# Mutating a nanobody against a HicA family toxin

The target is an addiction module toxin of the HicA family: MSRLSIVDARTLEKMLLSIGFQKTRQKGSHAFYRHPDGRTTTIPHHPGRDLSRPLIREILKEADLQPDQFHQLLQSL

Starting nanobody, numbered sequentially along the chain: QVQLQESGGGTVQPGGSLKLSCSAAPEIFSRLAVVGWFRQAPGQEREFVAGILLIVDSTYYADSVKGRFTISRDNAMNAVYLQMNSVKAEDTAVYYCAAVTKVGVLTSPDEYDYWGQGTQVTVSS

In silico complex, binder last:
């Protein structure tokens, strides 16, 4: 799997929550998430639009998720 | 038939240690997303003890066992373990291994599709 699947903000949020992140605040379209171990990331929520691959890649980096883990989690949600 | 196999139960003194094991066939284990341990004392409801989300090795513990119990997995053995340290009389129960292929509420027994037969742990002097 060399290319990340495209997902919307709602799906990526569900994934972050499933691995222990908590939504800490919302400012406009941007939701902020923190994991108890100190990791943080931000997802812009625009209904009806998917996230770009570069943005998904950046969020996965901040969440310390490898592409294979990302795809495995998608299959298990 | 799809089965989780539990082992390691027995009698242990207060303050002692015991290690429980939960295993499955490789083709079943490879599809699991979550493995959890539950326990049930006589006259009580089944309660969550510990869980592991296998994809990212995230672990979760009931407050009553934090710092004393450790959940871990061994992919080579297709197994998940519950290391029970500093055991107390209130840890006496039948311990059940449970598993599911989808991520959900780890603490709810209703979210798990596969269950072991249970193994008795008795903490006594």

All structures and binding effects described here are computed predictions, not measurements.

## Mutant 1

After p.Ser58Gln + p.Val103Thr + p.Val105Gln + p.Leu106Pro, does binding to the target go down?

Prediction: No, it goes up sharply. In the binder's CDR2 loop, Ser58 only grazes target Ile19, whereas the longer Gln58 hydrogen-bonds to that residue's backbone and to target His35. In CDR3, Thr103 keeps valine's branched shape but adds a hydrogen bond to target Ser18 and packing against Leu73, Ser76 and Leu77. Binder Gln105 makes faint contact, and Pro106 nothing steady. The credit cannot be divided here. All four mutations enter the parent sequence, the best design so far, from which each new mutant is made.

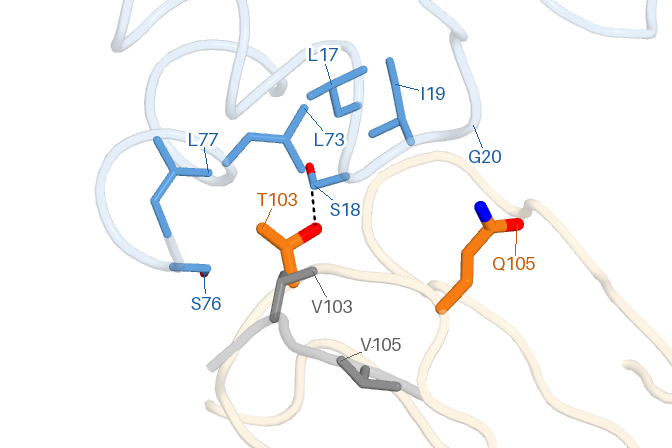
Binder p.Val103Thr + p.Val105Gln near target Ser18, Leu73, Ser76 and Leu77, with old side chains gray, new ones orange and target residues blue. Throughout, dashed lines are the polar contacts of just the one model drawn; the text counts only contacts that most of the models share.

## Mutant 2

Would p.Thr103Val + p.Gln105Val tighten or loosen the grip on the target?

Prediction: Loosen it. With both CDR3 valines restored, position 103 loses its hydrogen bonds to target Ser18 and the Ser76 backbone, along with its packing against Leu77. A new bond from binder Gln58 to target Arg39 apparently cannot compensate. The parent sequence stays.

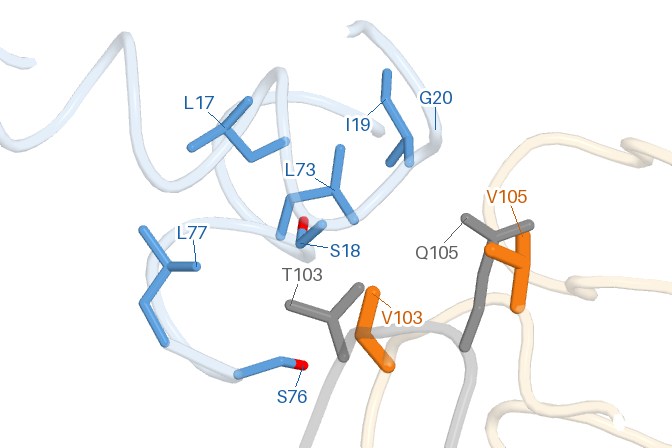
Binder p.Thr103Val + p.Gln105Val near target Ser18, Ser76 and Leu77.

## Mutant 3

Does the p.Gln58Met + p.Val100Arg variant enhance binding to the target?

Prediction: Yes, it enhances binding. Met58 trades glutamine's hydrogen bonds for packing against target His35, while CDR3 position 100 has no stable contact before or after. Binder Tyr60 and Gln105 gain bonds to the target backbone at Ile19 and Ser18 respectively, which may offset binder Thr103 losing hold of Ser18. Both mutations carry forward.

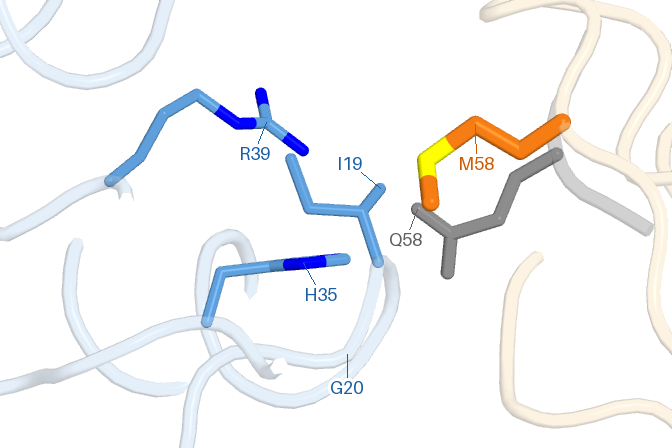
Binder p.Gln58Met near target Ile19, His35 and Arg39.

## Mutant 4

Is binding to the target worse or better with p.Leu53His?

Prediction: Better. This CDR2 residue rests against target Ile19 as either leucine or histidine. The difference appears at binder Thr103, which recovers its hydrogen bond and packing with target Ser18. The flat, polar ring may therefore help indirectly, by letting CDR3 settle. His53 joins the parent sequence.

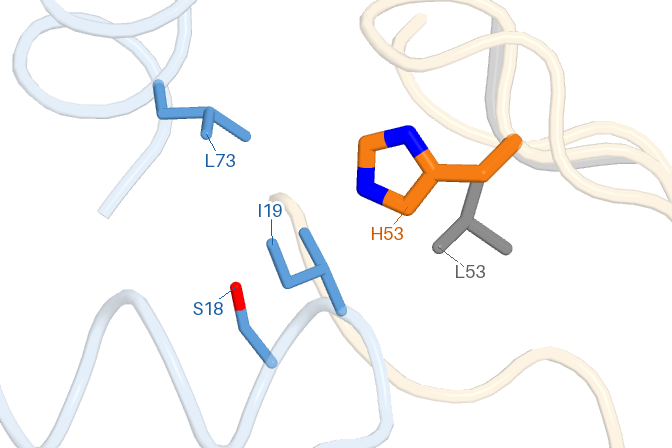
Binder p.Leu53His near target Ser18, Ile19 and Leu73.

## Mutant 5

After the p.Val56Phe mutation, does binding go down?

Prediction: Yes, steeply. In CDR2, Val56 nestles against target Ile19. With phenylalanine there is no reliable bound structure, which suggests that the space suits a compact hydrophobic group and cannot take a ring. Val56 stays.

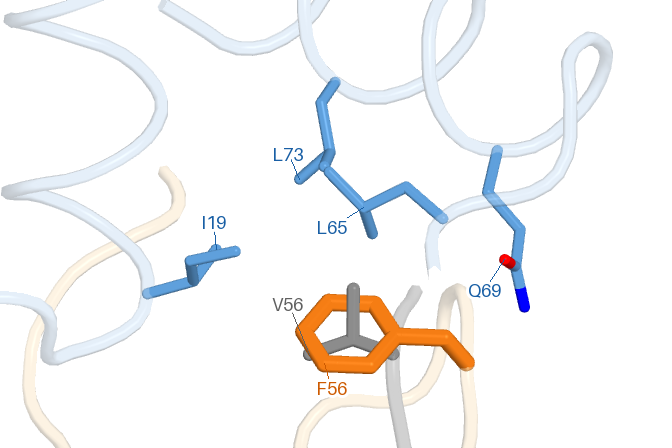
Binder p.Val56Phe near target Ile19, Leu65, Gln69 and Leu73.

## Mutant 6

Would p.Arg31Ser + p.Met58Gln + p.Tyr60Leu + p.Asp110Glu tighten or loosen the grip?

Prediction: Tighten it. In place of methionine's packing, the Gln58 amide, both a donor and an acceptor, hydrogen-bonds to target His35, Arg39 and the Ile19 backbone. Leu60 gives up tyrosine's by now faint contact with target Ile19, and binder positions 31 and 110 still make no lasting contact. Gln58 is a plausible contributor, but it is not tested alone, and mutant 3 improves while removing it. All four mutations carry forward.

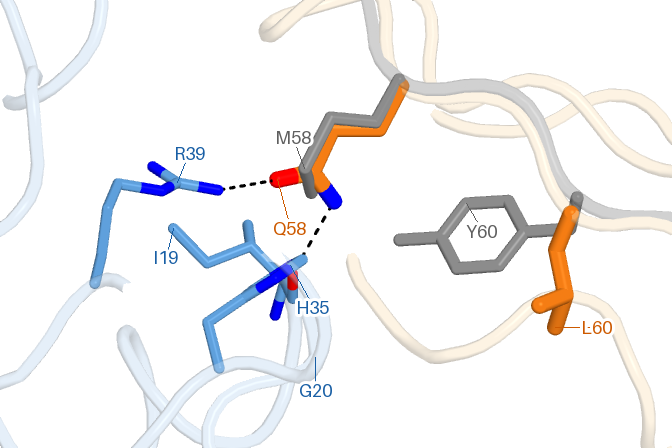
Binder p.Met58Gln + p.Tyr60Leu near target Ile19, His35 and Arg39.

## Mutant 7

Does the p.Thr103Val variant enhance binding?

Prediction: No, it greatly reduces binding. Valine keeps the same packing partners and the backbone bond with target Ser76, but its methyl cannot replace threonine's hydroxyl in bonding to target Ser18. That bond is the only contact lost, making it the likely cause. Thr103 stays.

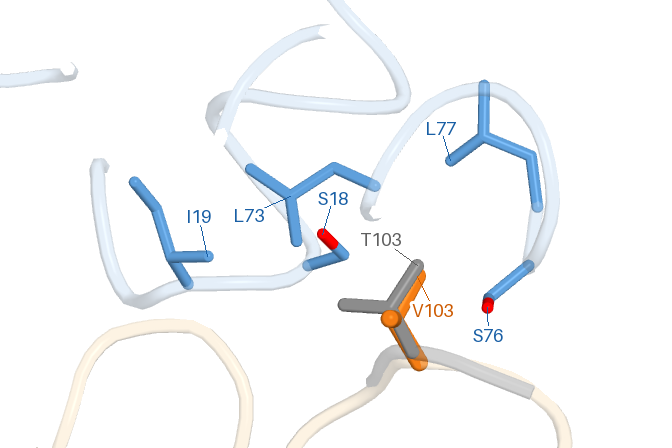
Binder p.Thr103Val near target Ser18, Leu73, Ser76 and Leu77.

## Mutant 8

Is binding worse or better with p.Ala33Tyr + p.His53Trp?

Prediction: Much worse. In CDR1, Ala33 only skims target Ser76, while Tyr33 lies against Gln72, Leu73 and Ser76 and bonds to the Gln72 backbone. Binder Trp53 still meets target Ile19 and adds a bond to the Ser18 backbone. However, binder Val56 leaves target Ile19, and binder Thr103 loses target Leu77 and its backbone-to-backbone pairing with Ser76. The larger rings may gain their contacts by displacing more useful ones. Neither is kept.

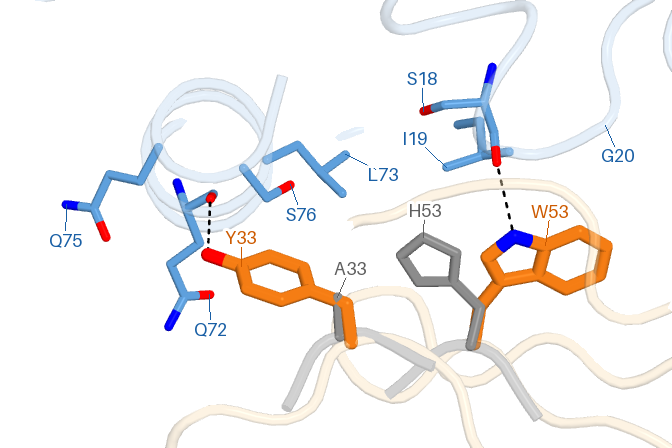
Binder p.Ala33Tyr + p.His53Trp near target Ser18, Ile19, Gln72 and Ser76.

## Mutant 9

After p.Val56Trp + p.Gly104Asn, does binding go down?

Prediction: Yes, a long way. In the parent sequence, Val56 contacts target Ile19 and Gly104 of CDR3 brushes target Ser18. The mutant cannot be placed with confidence, so crowding by the larger side chains is only an inference. Both mutations are dropped.

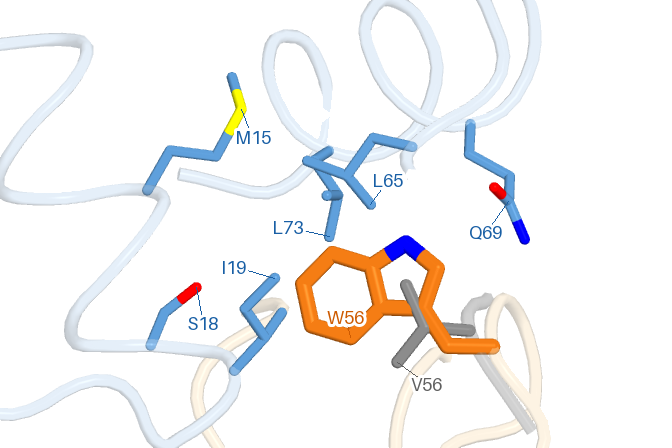
Binder p.Val56Trp, laid onto the parent's pose, near target Ile19, Leu65 and Leu73.

## Mutant 10

Would p.Ile55Phe + p.Val56Ile tighten or loosen the grip?

Prediction: Loosen it. Ile55 of CDR2 sits on the target's helical Gln69, Gln72 and Leu73. Phe55 keeps its backbone bond to Gln69, but its packing shifts from that residue to target Ser76. Binder Ile56 retains target Ile19 and picks up Gln69. The bulkier pair may fit less well, though the contacts give no clear reason. Neither carries forward.

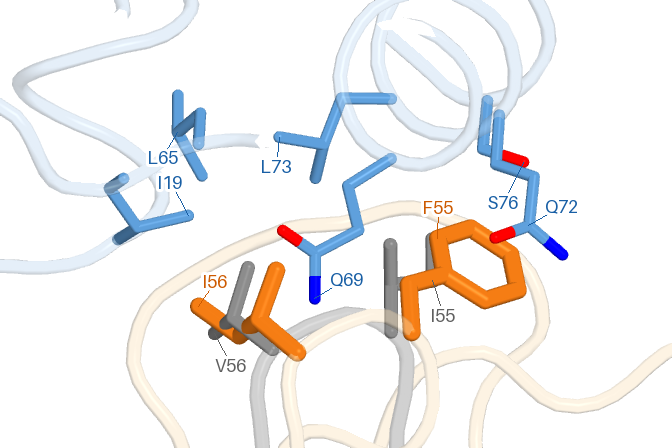
Binder p.Ile55Phe + p.Val56Ile near target Ile19, Gln69, Leu73 and Ser76.

## Mutant 11

Does the p.Gly104Ala variant enhance binding?

Prediction: No, it reduces binding. The added methyl presses on target Ser18, which glycine only grazes, and binder Gln58 loses its bond to target Arg39. Even a small side chain may nudge the binder aside or restrict the loop's shape. Gly104 stays.

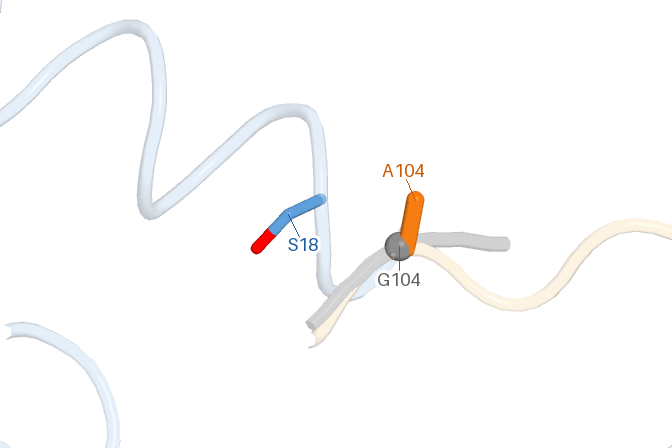
Binder p.Gly104Ala beside target Ser18.

## Mutant 12

Is binding worse or better with p.Ala33Gly + p.Val56Leu + p.Thr101Ser + p.Gly104Asp?

Prediction: Far worse. Binder Ala33 and Thr101 lightly touch target Ser76 in the parent sequence, while Val56 and Gly104 face target Ile19 and Ser18. No dependable complex emerges to show what replaces these contacts. Given alanine's effect at 104, aspartate is one suspect. None is kept.

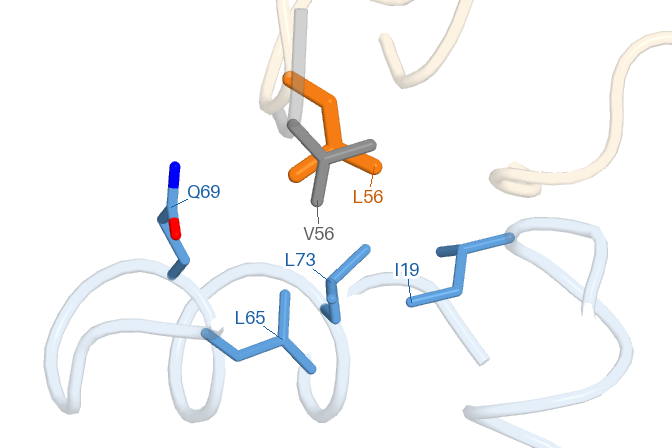
Binder p.Val56Leu near target Ile19, Leu65, Gln69 and Leu73.

## Mutant 13

After p.Val56Tyr + p.Lys102Tyr, does binding go down?

Prediction: Yes, sharply. Lys102 of CDR3 has only marginal contact with target Ser76 and Leu77, and the mutant's placement is uncertain. Another ring at binder position 56, facing target Ile19, could account for the loss, though Tyr102 may contribute. The parent sequence stays.

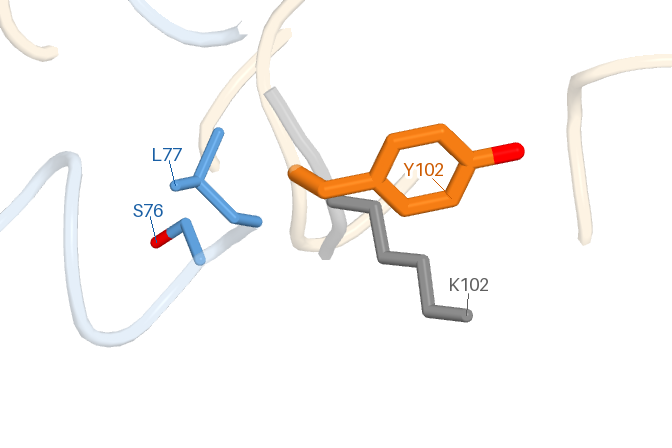
Binder p.Lys102Tyr, laid onto the parent's pose, near target Ser76 and Leu77.

## Mutant 14

Would p.Ala33Ile + p.Ile55Pro + p.Thr101Ile + p.Gly104Pro tighten or loosen the grip?

Prediction: Loosen it greatly. No trustworthy bound structure results. Proline stiffens a loop and lacks a backbone NH, so it could disturb the bond from binder position 55 to target Gln69, or reshape CDR3 at 104. The isoleucines also add bulk at positions near target Ser76. All are dropped.

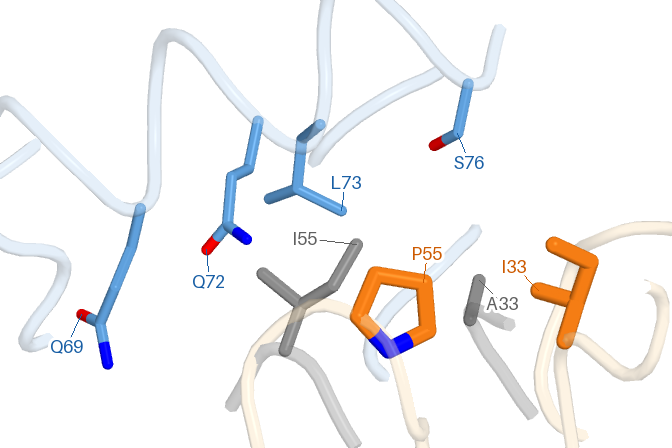
Binder p.Ala33Ile + p.Ile55Pro near target Gln69, Gln72, Leu73 and Ser76.

## Mutant 15

Does the p.Gln58Ala + p.Lys102Tyr + p.Gly104Thr + p.Gln105Val variant enhance binding?

Prediction: No, it severely reduces binding. The new contacts are uncertain, but the Ala58 and Val105 side chains cannot form the glutamines' hydrogen bonds to target Ser18, Ile19, His35 and Arg39. Binder Tyr102 and Thr104 also enlarge positions that previously just skimmed the target. None carries forward.

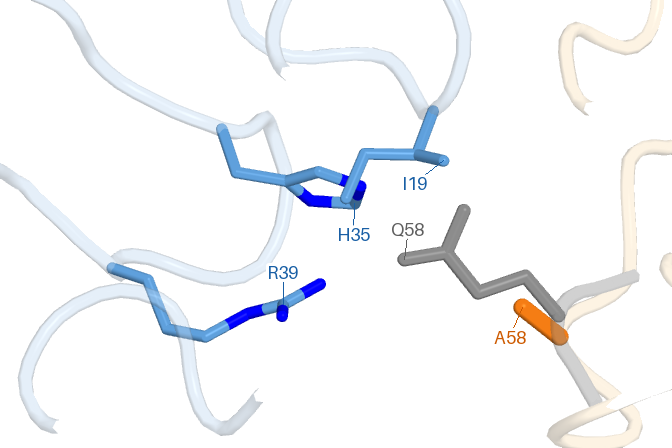
Binder p.Gln58Ala, laid onto the parent's pose, near target Ile19, His35 and Arg39.

## Mutant 16

Is binding worse or better with p.Ala33Ser + p.Ile55Val + p.Thr101Tyr + p.Thr103Ser?

Prediction: Worse. Ser33 gains a hydrogen bond to target Ser76, and Val55 and Tyr101 keep their predecessors' contacts. Ser103 preserves threonine's hydrogen bonds but loses its packing, suggesting that the methyl matters too. Binder Gln58 also releases target Ile19 and Arg39, so the cause may be shared. The parent sequence stays.

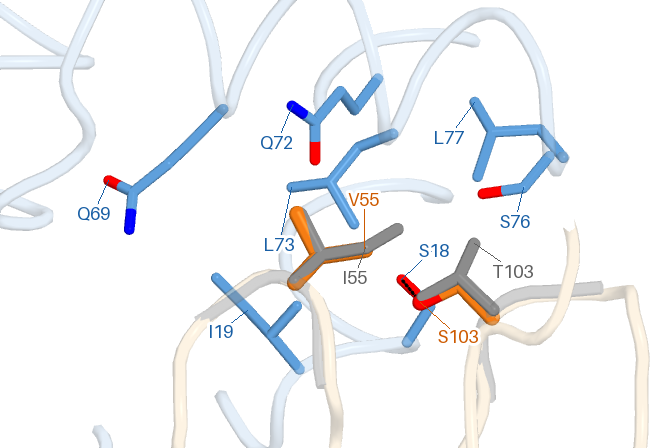
Binder p.Ile55Val + p.Thr103Ser near target Ser18, Gln69, Leu73 and Ser76.

## Mutant 17

After p.His53Ser + p.Ile55Tyr + p.Val56Ser + p.Gly104Leu, does binding go down?

Prediction: Yes, heavily. Small serines replace two binder residues that cover target Ile19, while larger groups arrive at positions facing target Leu73 and Ser18. Lost packing and crowding are both plausible, but there is no convincing complex to check. None is kept.

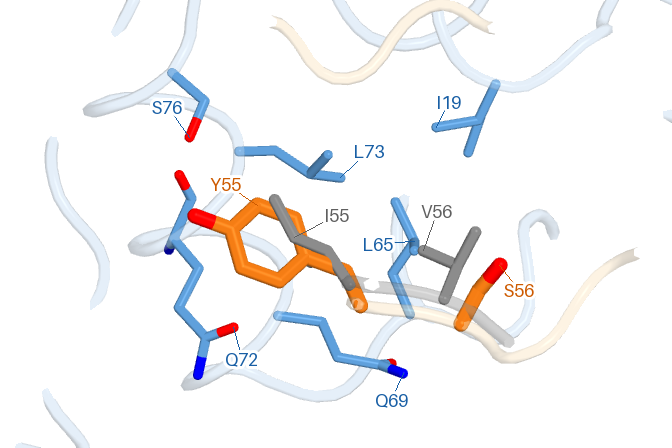
Binder p.Ile55Tyr + p.Val56Ser, laid onto the parent's pose, near target Ile19, Gln69 and Leu73.

## Mutant 18

Would p.His53Ile + p.Gln58Ser + p.Thr103Val + p.Gln105Val tighten or loosen the grip?

Prediction: Loosen it greatly. Packing survives at binder positions 53 and 103, but Val103 and Val105 make no hydrogen bonds to target Ser18. The short Ser58 reaches the target's Ile19 backbone and misses His35 and Arg39. Packing apparently cannot substitute for this polar network, and all four mutations are dropped.

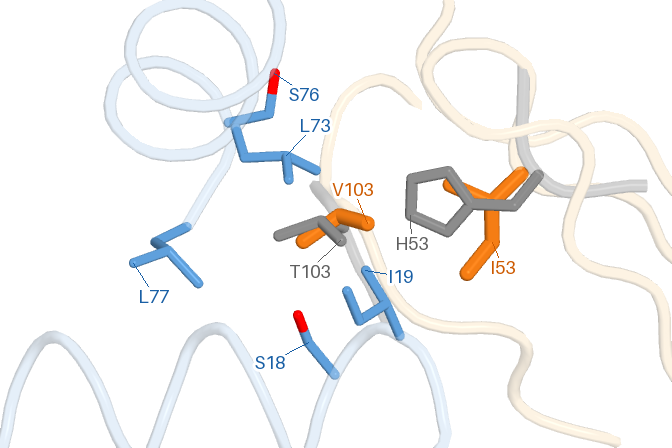
Binder p.His53Ile + p.Thr103Val near target Ser18, Ile19 and Leu73.

## Mutant 19

Does the p.Gly104Asp variant enhance binding?

Prediction: No, it strongly reduces binding. Like alanine, aspartate leans on target Ser18 and costs binder Gln58 its bond to target Arg39. In addition, binder Thr103 loses its bond to target Ser18 and its packing against Leu73. A larger, charged group seems to unsettle its neighbour. Gly104 stays.

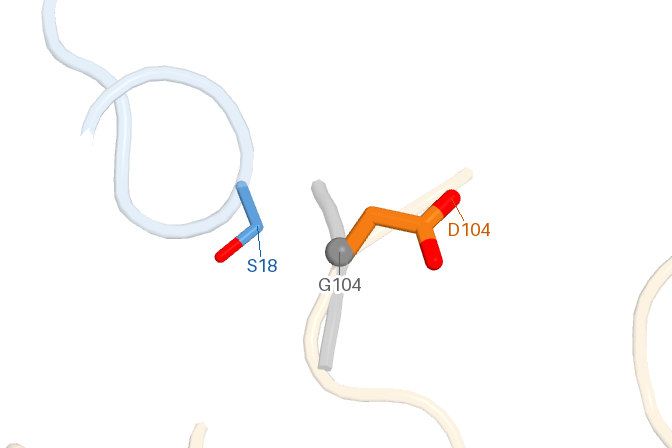
Binder p.Gly104Asp beside target Ser18.

## What does this target want from a binder?

The best design is mutant 6, predicted to bind far better than the starting nanobody, with a confidently modelled interface: QVQLQESGGGTVQPGGSLKLSCSAAPEIFSSLAVVGWFRQAPGQEREFVAGIHLIVDQTLYADSVKGRFTISRDNAMNAVYLQMNSVKAEDTAVYYCAARTKTGQPTSPEEYDYWGQGTQVTVSS

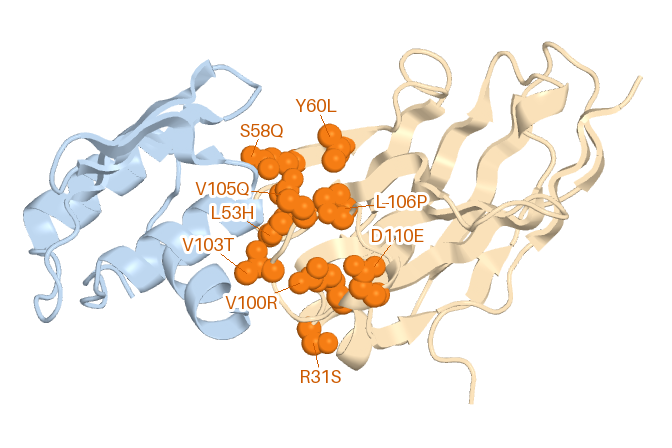
The whole final complex, with the target pale blue, the binder pale orange and side chains that differ from the start as orange spheres.

The predictions favor compact packing against the target's helices around Ile19 and Leu73, supported by hydrogen bonds. In CDR2, that means histidine over leucine at 53, a branched aliphatic residue such as isoleucine at 55, and valine at 56. Glutamine at 58 has the reach and polarity for target His35, Arg39 and the Ile19 backbone, although its contribution is never isolated.

In CDR3, they favor threonine at 103, which both bonds to target Ser18 and packs against Leu73, Ser76 and Leu77. Glycine is preferred at 104. Glutamine at 105, tested only in combinations, adds a bond to the target's Ser18 backbone.

The predictions argue against aromatic rings at binder position 56, side chains at 104 and removing the hydroxyl at 103. They also discourage added bulk that wins new contacts at the expense of those made by Val56 and Thr103.